# Fitting a minibinder to a charged, partly hydrophobic face of YesJ

The site on YesJ, an N-acetyltransferase from Bacillales, posed a problem of mixed chemistry. Aromatic and aliphatic side chains lay among acidic and basic ones, so a binder had to cover nonpolar surface while accommodating charges of both signs.

Target sequence: MDYQILKPTIAEHIEVAVAEPKDADEIMDLLIEIAEWFRSRGSKQWAALLEGRDDHKTAEVIHSRRVFIFKDGEEIAGMVILLDRPSPWDIRLWGEDRAYEGDGTIYVHRLAVKRKYAGRGLGRNILNWCSSGIRFPGKHCLRLDCVGYNETLKSFYMQNGFTYLGDEHGYSLFTKELE

Starting 94-residue minibinder: SLLFFSKNKNVNNPDEYPKGFKEEFKKIDGYDVIKMYFDGEILIVDLLFYVYYVLDSYELDNKFADVLRSGLSNEEKKEKAEKLLKEYKEKLKQ

Predicted starting complex, target first:
């Protein structure tokens, strides 16, 4: 039994779709744009993308239908990866025991808003959609992480119902129970 | 020590860990990495990192995780992991 999308939009005129292989180039362009924006602000977040390395293997994950895009007409305004099993990254940060505990977790990765759409609350809308706009059978919580030095992101997650669980390897860990 | 990957003090930024891991492990044959895991020289996360970052396969990593976390004996897990690796290498030649 697989997921069901419960809410087909996140804002007026911004519709949810499951990414397909034809979307991969536009998705990668969006991610690189964000990485360049981070670099312009002195942050090393997502710097691997600027070296041509995608540690989340977005193109492959598209084939598993776990990449979600948020479209304004034909344009991708934002995206998120939702994994219903821990990646090796998650296992490293959460530890084997927590990563596999109960199998009731969705891991949120690559939540991104295209710079053209910044400042409109779409990041919050996407995050809220992850909580209530989609249902994975048997999943009762969300987990995510961010670099520990990004206080803006940490505050953003806590303001949106996530609980801070501490730092591992320079990253701050967060969880949110699903209803 | 081969526990380097699990206890590397120089990798405080996970974004840099995959690059360092890849540079160190790209020279090691995948069958030897599997052996290292079953001999207790590395942790499950190190073997899965090898599959994910060095062999560069999301799908193979998922299959390895399923085998390694199954209820099978360690002997059976090793045989299945080696078979998965063999099949993957054969697919790359096509």
């Amino acid at each position: 039994m697989d997921y069901q999308i419960l809410k087909p939009t996140i804002a007026e005129h911004i519709e949810v779709a499951v990414a397909e292989p034809k979307d991969a180039d536009e998705i990668m362009d969006l991610l690189i744009e964000i990485a360049e924006w981070f670099r312009s602000r002195g942050s090393k977040q997502w710097a691997a993308l600027l070296e041509g390395r995608d540690d989340h293997k977005t193109a492959e994950v598209i084939h598993s239908r776990r990449v979600f895009i948020f479209k304004d007409g034909e344009e991708i305004a934002g995206m998120v990866i939702l994994l219903d099993r821990p990646s090796p990254w998650d296992i490293r940060l959460w530890g084997e025991d927590r990563a596999y505990e109960g199998d009731g977790t969705i891991y949120v990765h690559r939540l991104a808003v295209k710079r053209k759409y910044a400042g409109r609350g779409l990041g919050r809308n996407i995050l809220n959609w992850c909580s209530s706009g989609i249902r994975f059978p048997g999943k009762h919580c969300l987990r995510l992480d961010c670099v520990g030095y990004n206080e803006t992101l940490k505050s953003f997650y806590m303001q949106n119902g996530f609980t801070y669980l501490g730092d591992e390897h320079g990253y701050s860990l967060f969880t949110k129970e699903l209803e | 020590s081969l526990l380097f990957f699990s206890k590397n003090k120089n990798v405080n930024n996970p974004d840099e860990y995959p690059k360092g891991f890849k540079e160190e492990f790209k020279k090691i044959d995948g069958y030897d990495v599997i052996k290292m895991y079953f001999d207790g020289e590395i942790l499950i996360v190190d073997l899965l990192f090898y599959v994910y970052y060095v062999l560069d396969s999301y799908e193979l990593d998922n299959k390895f995780a399923d085998v390694l976390r199954s209820g099978l004996s360690n002997e059976e897990k090793k045989e299945k992991a080696e078979k998965l690796l063999k099949e993957y290498k054969e697919k790359l030649k096509q």

All structures and changes in binding described here came from computation, and none was checked by experiment. Each mutation was made in the binder and compared with the parent, meaning the best design up to that point.

## Ser57Val

Ser57Val was strongly disfavored by the calculation. The binder's loop serine had only grazed target Lys57 and Glu60, yet the valine mutant could not be placed reliably on the target. Such light contacts did not explain the result; perhaps the loop needed a small or polar residue to keep its shape.

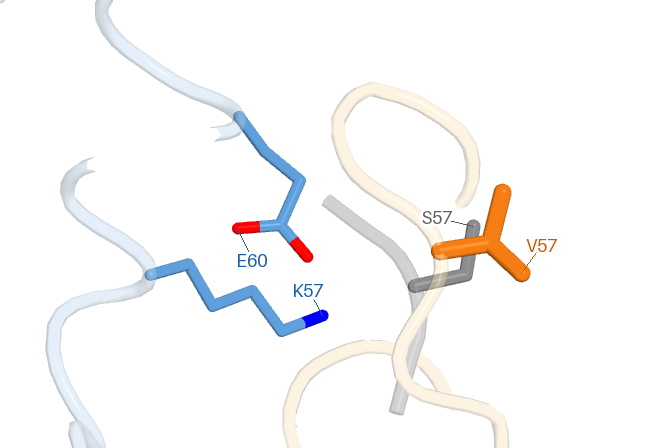
Ser57Val near target Lys57 and Glu60, with the old side chain gray, the new one orange and target residues blue. Throughout, dashed lines are the polar contacts of just the one model drawn; the text follows the consensus of the predictions, so the two can differ.

## Asn13Phe

The Asn13Phe mutant ranked worse. Asn13, in a binder loop, had made only glancing contact with target His169 and Tyr171. With phenylalanine there, no trustworthy binding mode emerged. The ring may have been too bulky for this loop, but there were no new contacts from which to judge.

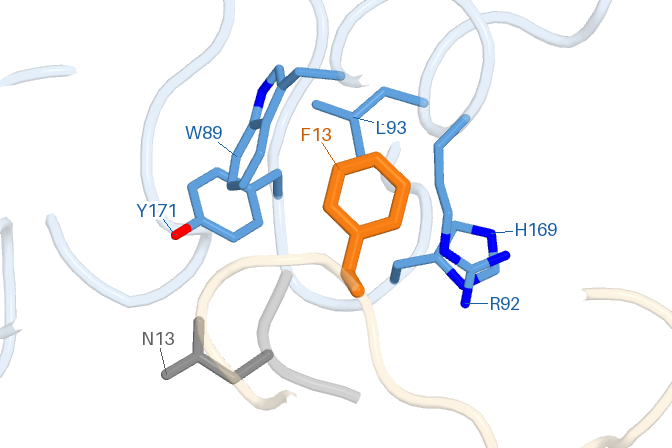
Asn13Phe laid onto the parent's pose, with target Trp89, Arg92, Leu93, His169 and Tyr171.

## Ile44Phe

Predicted affinity increased with Ile44Phe. From the binder's third helix, isoleucine had rested against target Glu96, whereas phenylalanine also reached Ile91 and Tyr100. The longer, flat side chain probably covered nonpolar surface that isoleucine had left open. This mutant became the parent.

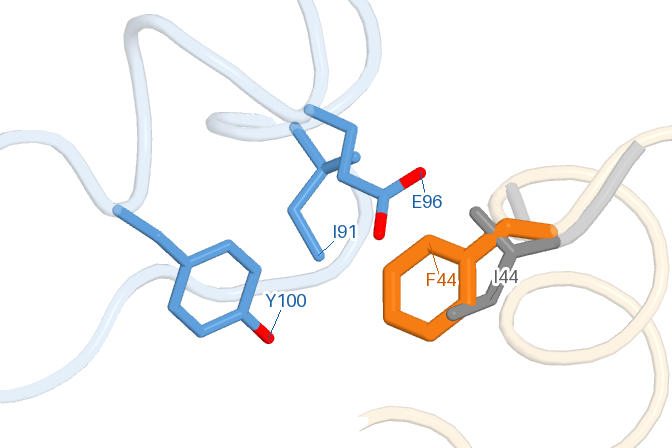
Ile44Phe with target Ile91, Glu96 and Tyr100.

## Phe49Tyr

Phe49Tyr was predicted to be severely damaging. Phe49, also in the third helix, had lain against target Pro88, Trp89 and Arg92. Tyrosine kept Arg92 and hydrogen-bonded to it, but lost the proline and tryptophan. Binder Asn12 gained contact with Arg92, while binder Pro14 left target Tyr171 and binder Asp15 lost its backbone hydrogen bond to target Arg53. Accommodating the hydroxyl apparently disturbed both the local nonpolar fit and contacts farther away.

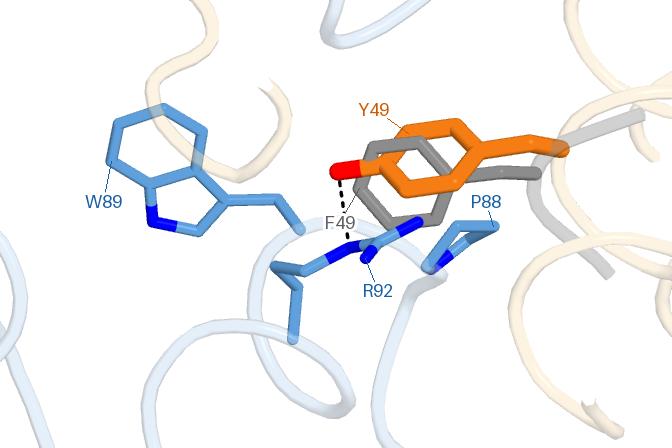
Phe49Tyr with target Pro88, Trp89 and Arg92.

## Tyr52Val

Tyr52Val was expected to be a much weaker binder. The side chain of this third-helix tyrosine had hydrogen-bonded to the backbone of target Asp55 and leaned on Lys57 and Pro88, while its own backbone bonded to Lys57. The mutant had no dependable docked structure, plausibly because valine offered neither the reach nor the hydroxyl.

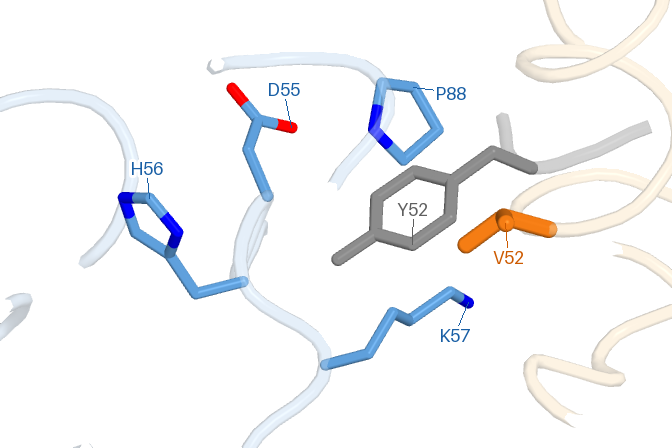
Tyr52Val with target Asp55, His56, Lys57 and Pro88.

## Tyr52Asn

Tyr52Asn ranked far worse and likewise gave no reliable complex. Asparagine can form hydrogen bonds, but it was probably too short to reach the target's Asp55 backbone or cover Pro88. Together, the two replacements suggested that tyrosine's length and ring mattered, since neither a small nonpolar nor a small polar residue stood in for it.

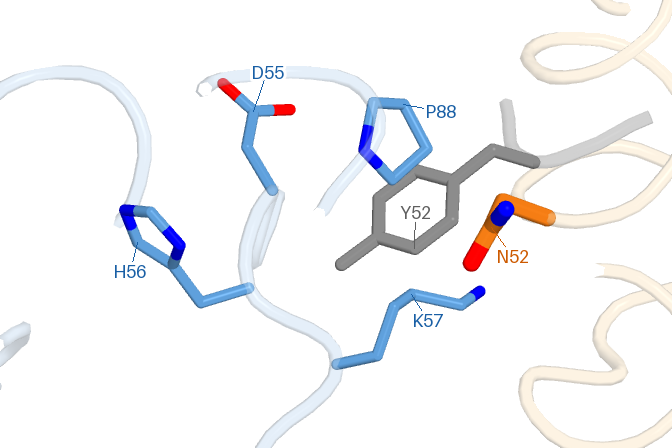
Tyr52Asn with target Asp55, His56, Lys57 and Pro88.

## Pro18Ile

Pro18Ile was predicted to be advantageous. Both residues, in the binder's first helix, touched target Asp55, so the differences lay nearby. Binder Asp15 gained a hydrogen bond to the backbone of target Ala48, and binder Tyr17 gained one to target Arg92, although binder Lys22 came near the similarly charged target Arg53. Removing proline may have let the helix settle into a better position. The mutation was carried forward alongside Ile44Phe.

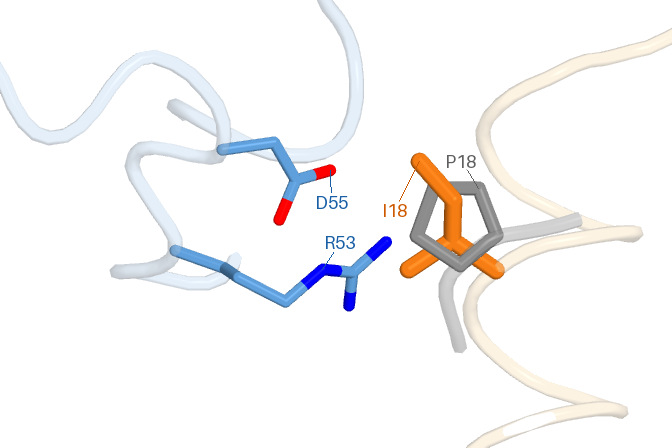
Pro18Ile with target Arg53 and Asp55.

## Pro14Lys

Pro14Lys produced a large increase in predicted affinity. Lysine kept this first-helix position's contacts with target Trp89 and Tyr171 and added a hydrogen bond from its backbone to Tyr171. Proline lacks an amide hydrogen, so restoring one may have allowed that bond, while lysine's methylene groups could still lie against the rings. Nothing showed that the positive charge itself helped. The parent now carried Pro14Lys+Pro18Ile+Ile44Phe.

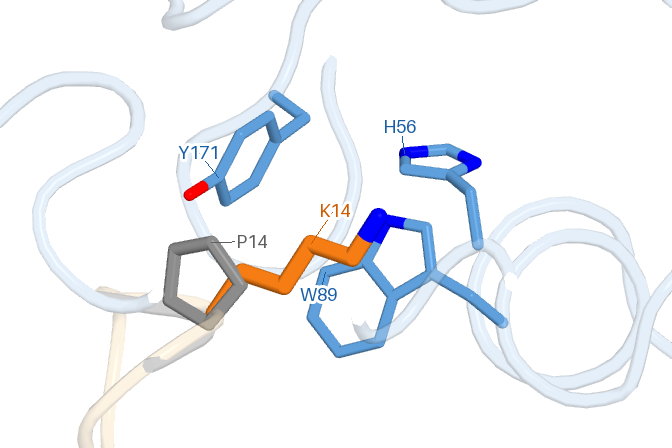
Pro14Lys with target His56, Trp89 and Tyr171.

## Ala65Pro

Ala65Pro was predicted to be tolerated, with no clear gain. In the binder's fourth helix, either residue only brushed target Arg85 and Tyr100. Binder Tyr58 traded its backbone hydrogen bond to target Glu60 for a bond to Ser64, while binder Ile18 and Asn62 lost packing against target Asp55 and Arg85, respectively. These shifts had little net effect, and alanine stayed.

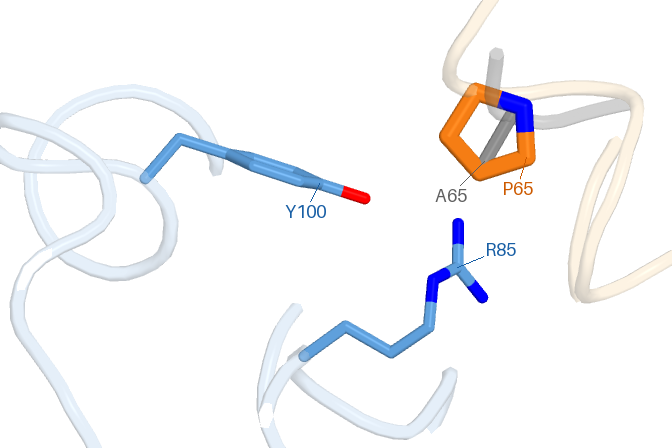
Ala65Pro with target Arg85 and Tyr100.

## Arg69Leu

Predicted affinity decreased with Arg69Leu. In the parent, this fourth-helix arginine lay against target Tyr100 and formed a salt bridge with Glu96. Leucine preserved only the tyrosine contact, which pointed to the lost charge pair as the likely cost.

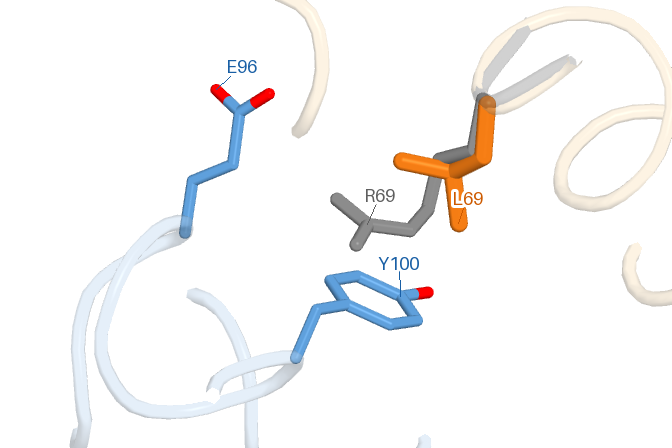
Arg69Leu with target Glu96 and Tyr100.

## Lys7Arg

Lys7Arg ranked level with the parent and was not kept. Neither side chain at this binder loop position made lasting contact with the target, so exchanging one positive group for another had little to act on.

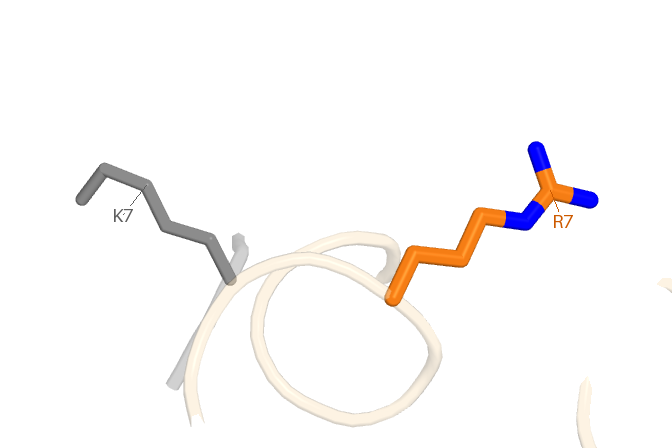
Lys7Arg with the old binder laid onto the new pose, and no target residue close enough to be drawn.

## Ile18Val

The calculation was essentially indifferent to Ile18Val, and isoleucine was retained. The shorter valine only skimmed target Asp55, against which isoleucine had rested. That contact therefore seemed to matter little, consistent with the earlier gain having come from removing proline.

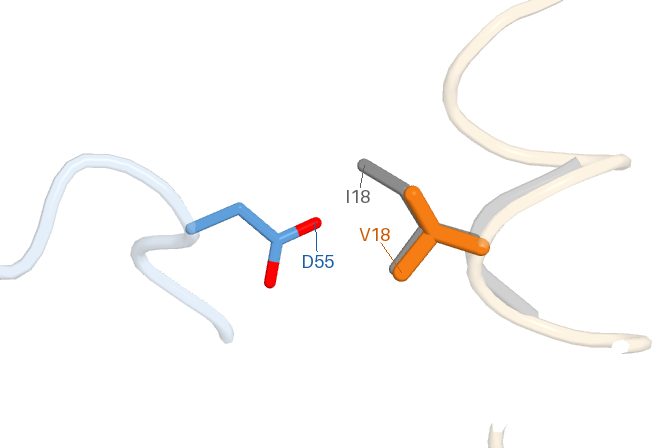
Ile18Val with target Asp55.

## Phe44Trp

Phe44Trp was disfavored by the calculation. Tryptophan still touched target Glu96 and Tyr100, and the backbones of binder residues 44 and 45 gained hydrogen bonds to Glu96, but contact with target Ile91 disappeared. Binder Arg69 switched its salt bridge from target Glu96 to Asp103, and binder Tyr17 lost its hydrogen bond to target Arg92. The larger ring seemed to fit less well, rearranging its surroundings at a net cost.

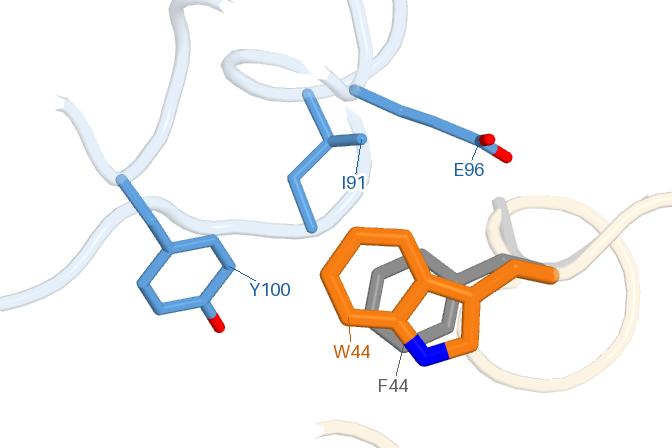
Phe44Trp with target Ile91, Glu96 and Tyr100.

## Lys19Asp

Lys19Asp was predicted to be neutral and was not adopted. The first-helix lysine had no persistent partner on the target. Aspartate formed a salt bridge with target Arg53 but also approached target Glu51, so attraction and repulsion may have canceled.

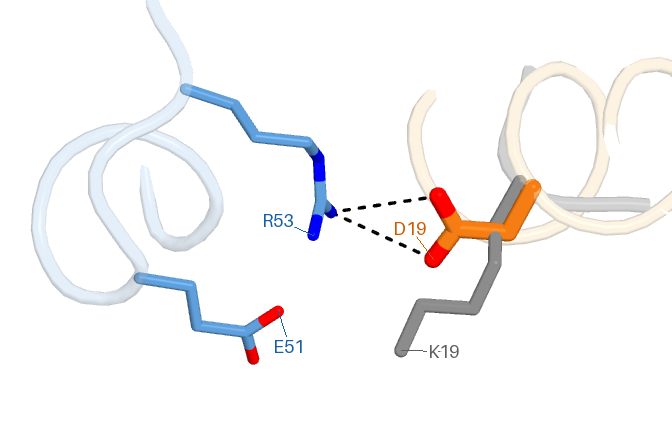
Lys19Asp with target Glu51 and Arg53.

## Arg69Ile

The Arg69Ile mutant was expected to be a weaker binder. Like leucine, isoleucine kept contact with target Tyr100 but gave up the salt bridge to Glu96. The same result from two differently branched side chains strengthened the inference that arginine's charge mattered.

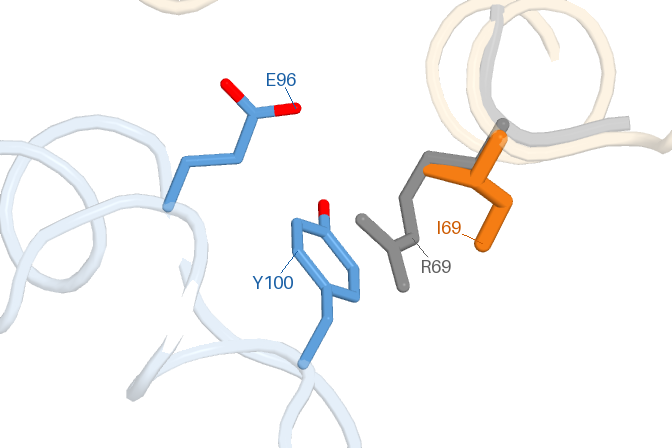
Arg69Ile with target Glu96 and Tyr100.

## Tyr53Phe

Tyr53Phe was predicted to be tolerated, without displacing the parent. Either ring, at this third-helix position, sat against target Asp55. Binder Tyr17 lost contact with target Trp89, and binder Asp61 with target Pro88, at no evident cost. The hydroxyl here appeared dispensable.

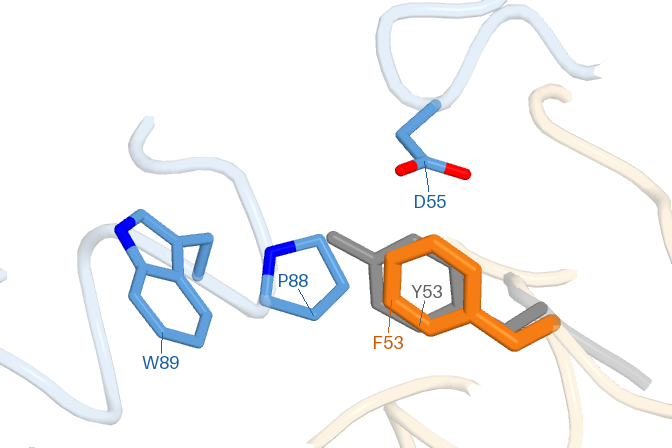
Tyr53Phe with target Asp55, Pro88 and Trp89.

## Phe44Arg

Phe44Arg ranked worse. Arginine formed a salt bridge with target Glu96 but gave up phenylalanine's contacts with Ile91 and Tyr100, and binder Arg69 lost its own bridge to Glu96. In effect, the mutation seemed to transfer an existing charge pair while sacrificing nonpolar coverage.

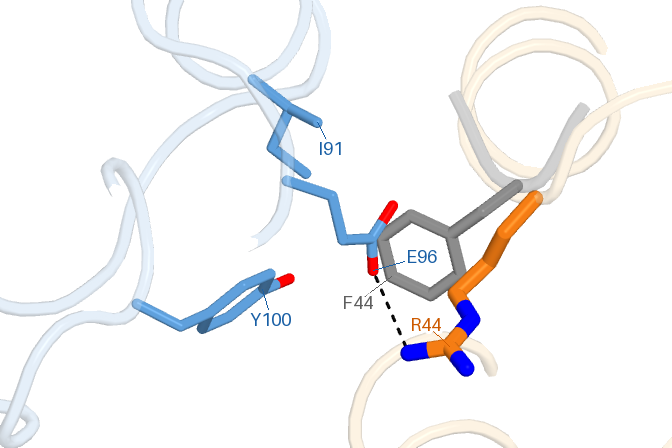
Phe44Arg with target Ile91, Glu96 and Tyr100.

## The resulting design

The best design was Pro14Lys+Pro18Ile+Ile44Phe. It ranked far better than the starting minibinder, and its interface was modelled with confidence.

Final sequence: SLLFFSKNKNVNNKDEYIKGFKEEFKKIDGYDVIKMYFDGEILFVDLLFYVYYVLDSYELDNKFADVLRSGLSNEEKKEKAEKLLKEYKEKLKQ

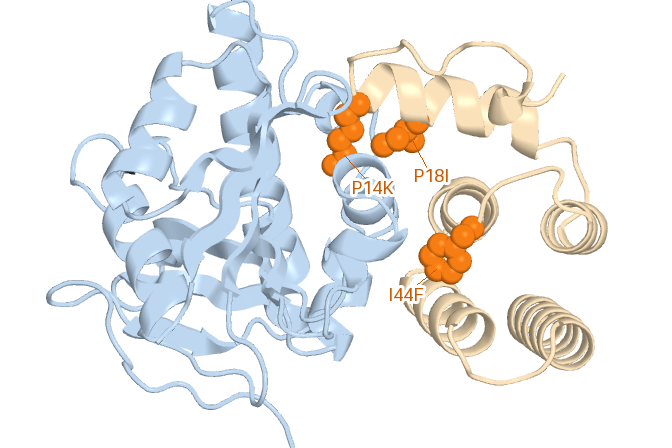
The whole final complex, with the target pale blue, the binder pale orange and side chains differing from the start shown as orange spheres.

## What the predictions favored for this target

The predictions favored well-fitted aromatic residues along the binder's third helix. Phe44 spanned target Ile91, Glu96 and Tyr100; Phe49 covered Pro88, Trp89 and Arg92; and Tyr52 combined ring contacts with a hydrogen bond to the Asp55 backbone. Tryptophan or arginine at 44, an added hydroxyl at 49 and short side chains at 52 were all disfavored.

In the binder's first helix, the calculation preferred replacing both prolines, with lysine at 14 beside target Trp89 and Tyr171, and isoleucine or valine at 18. Position 69 appeared to need a long, positive side chain that reached target Glu96. Binder Asp56, Asn62 and Asp66 supplied further polar contacts with target Lys57 and Arg85, though their importance went untested.

Light contact did not guarantee freedom to mutate, since binder Ser57 and Asn13 were better left alone than changed to valine and phenylalanine. Nor did a new hydrogen bond or salt bridge guarantee a predicted gain. The favored mutations added contacts while preserving the nonpolar fit already there.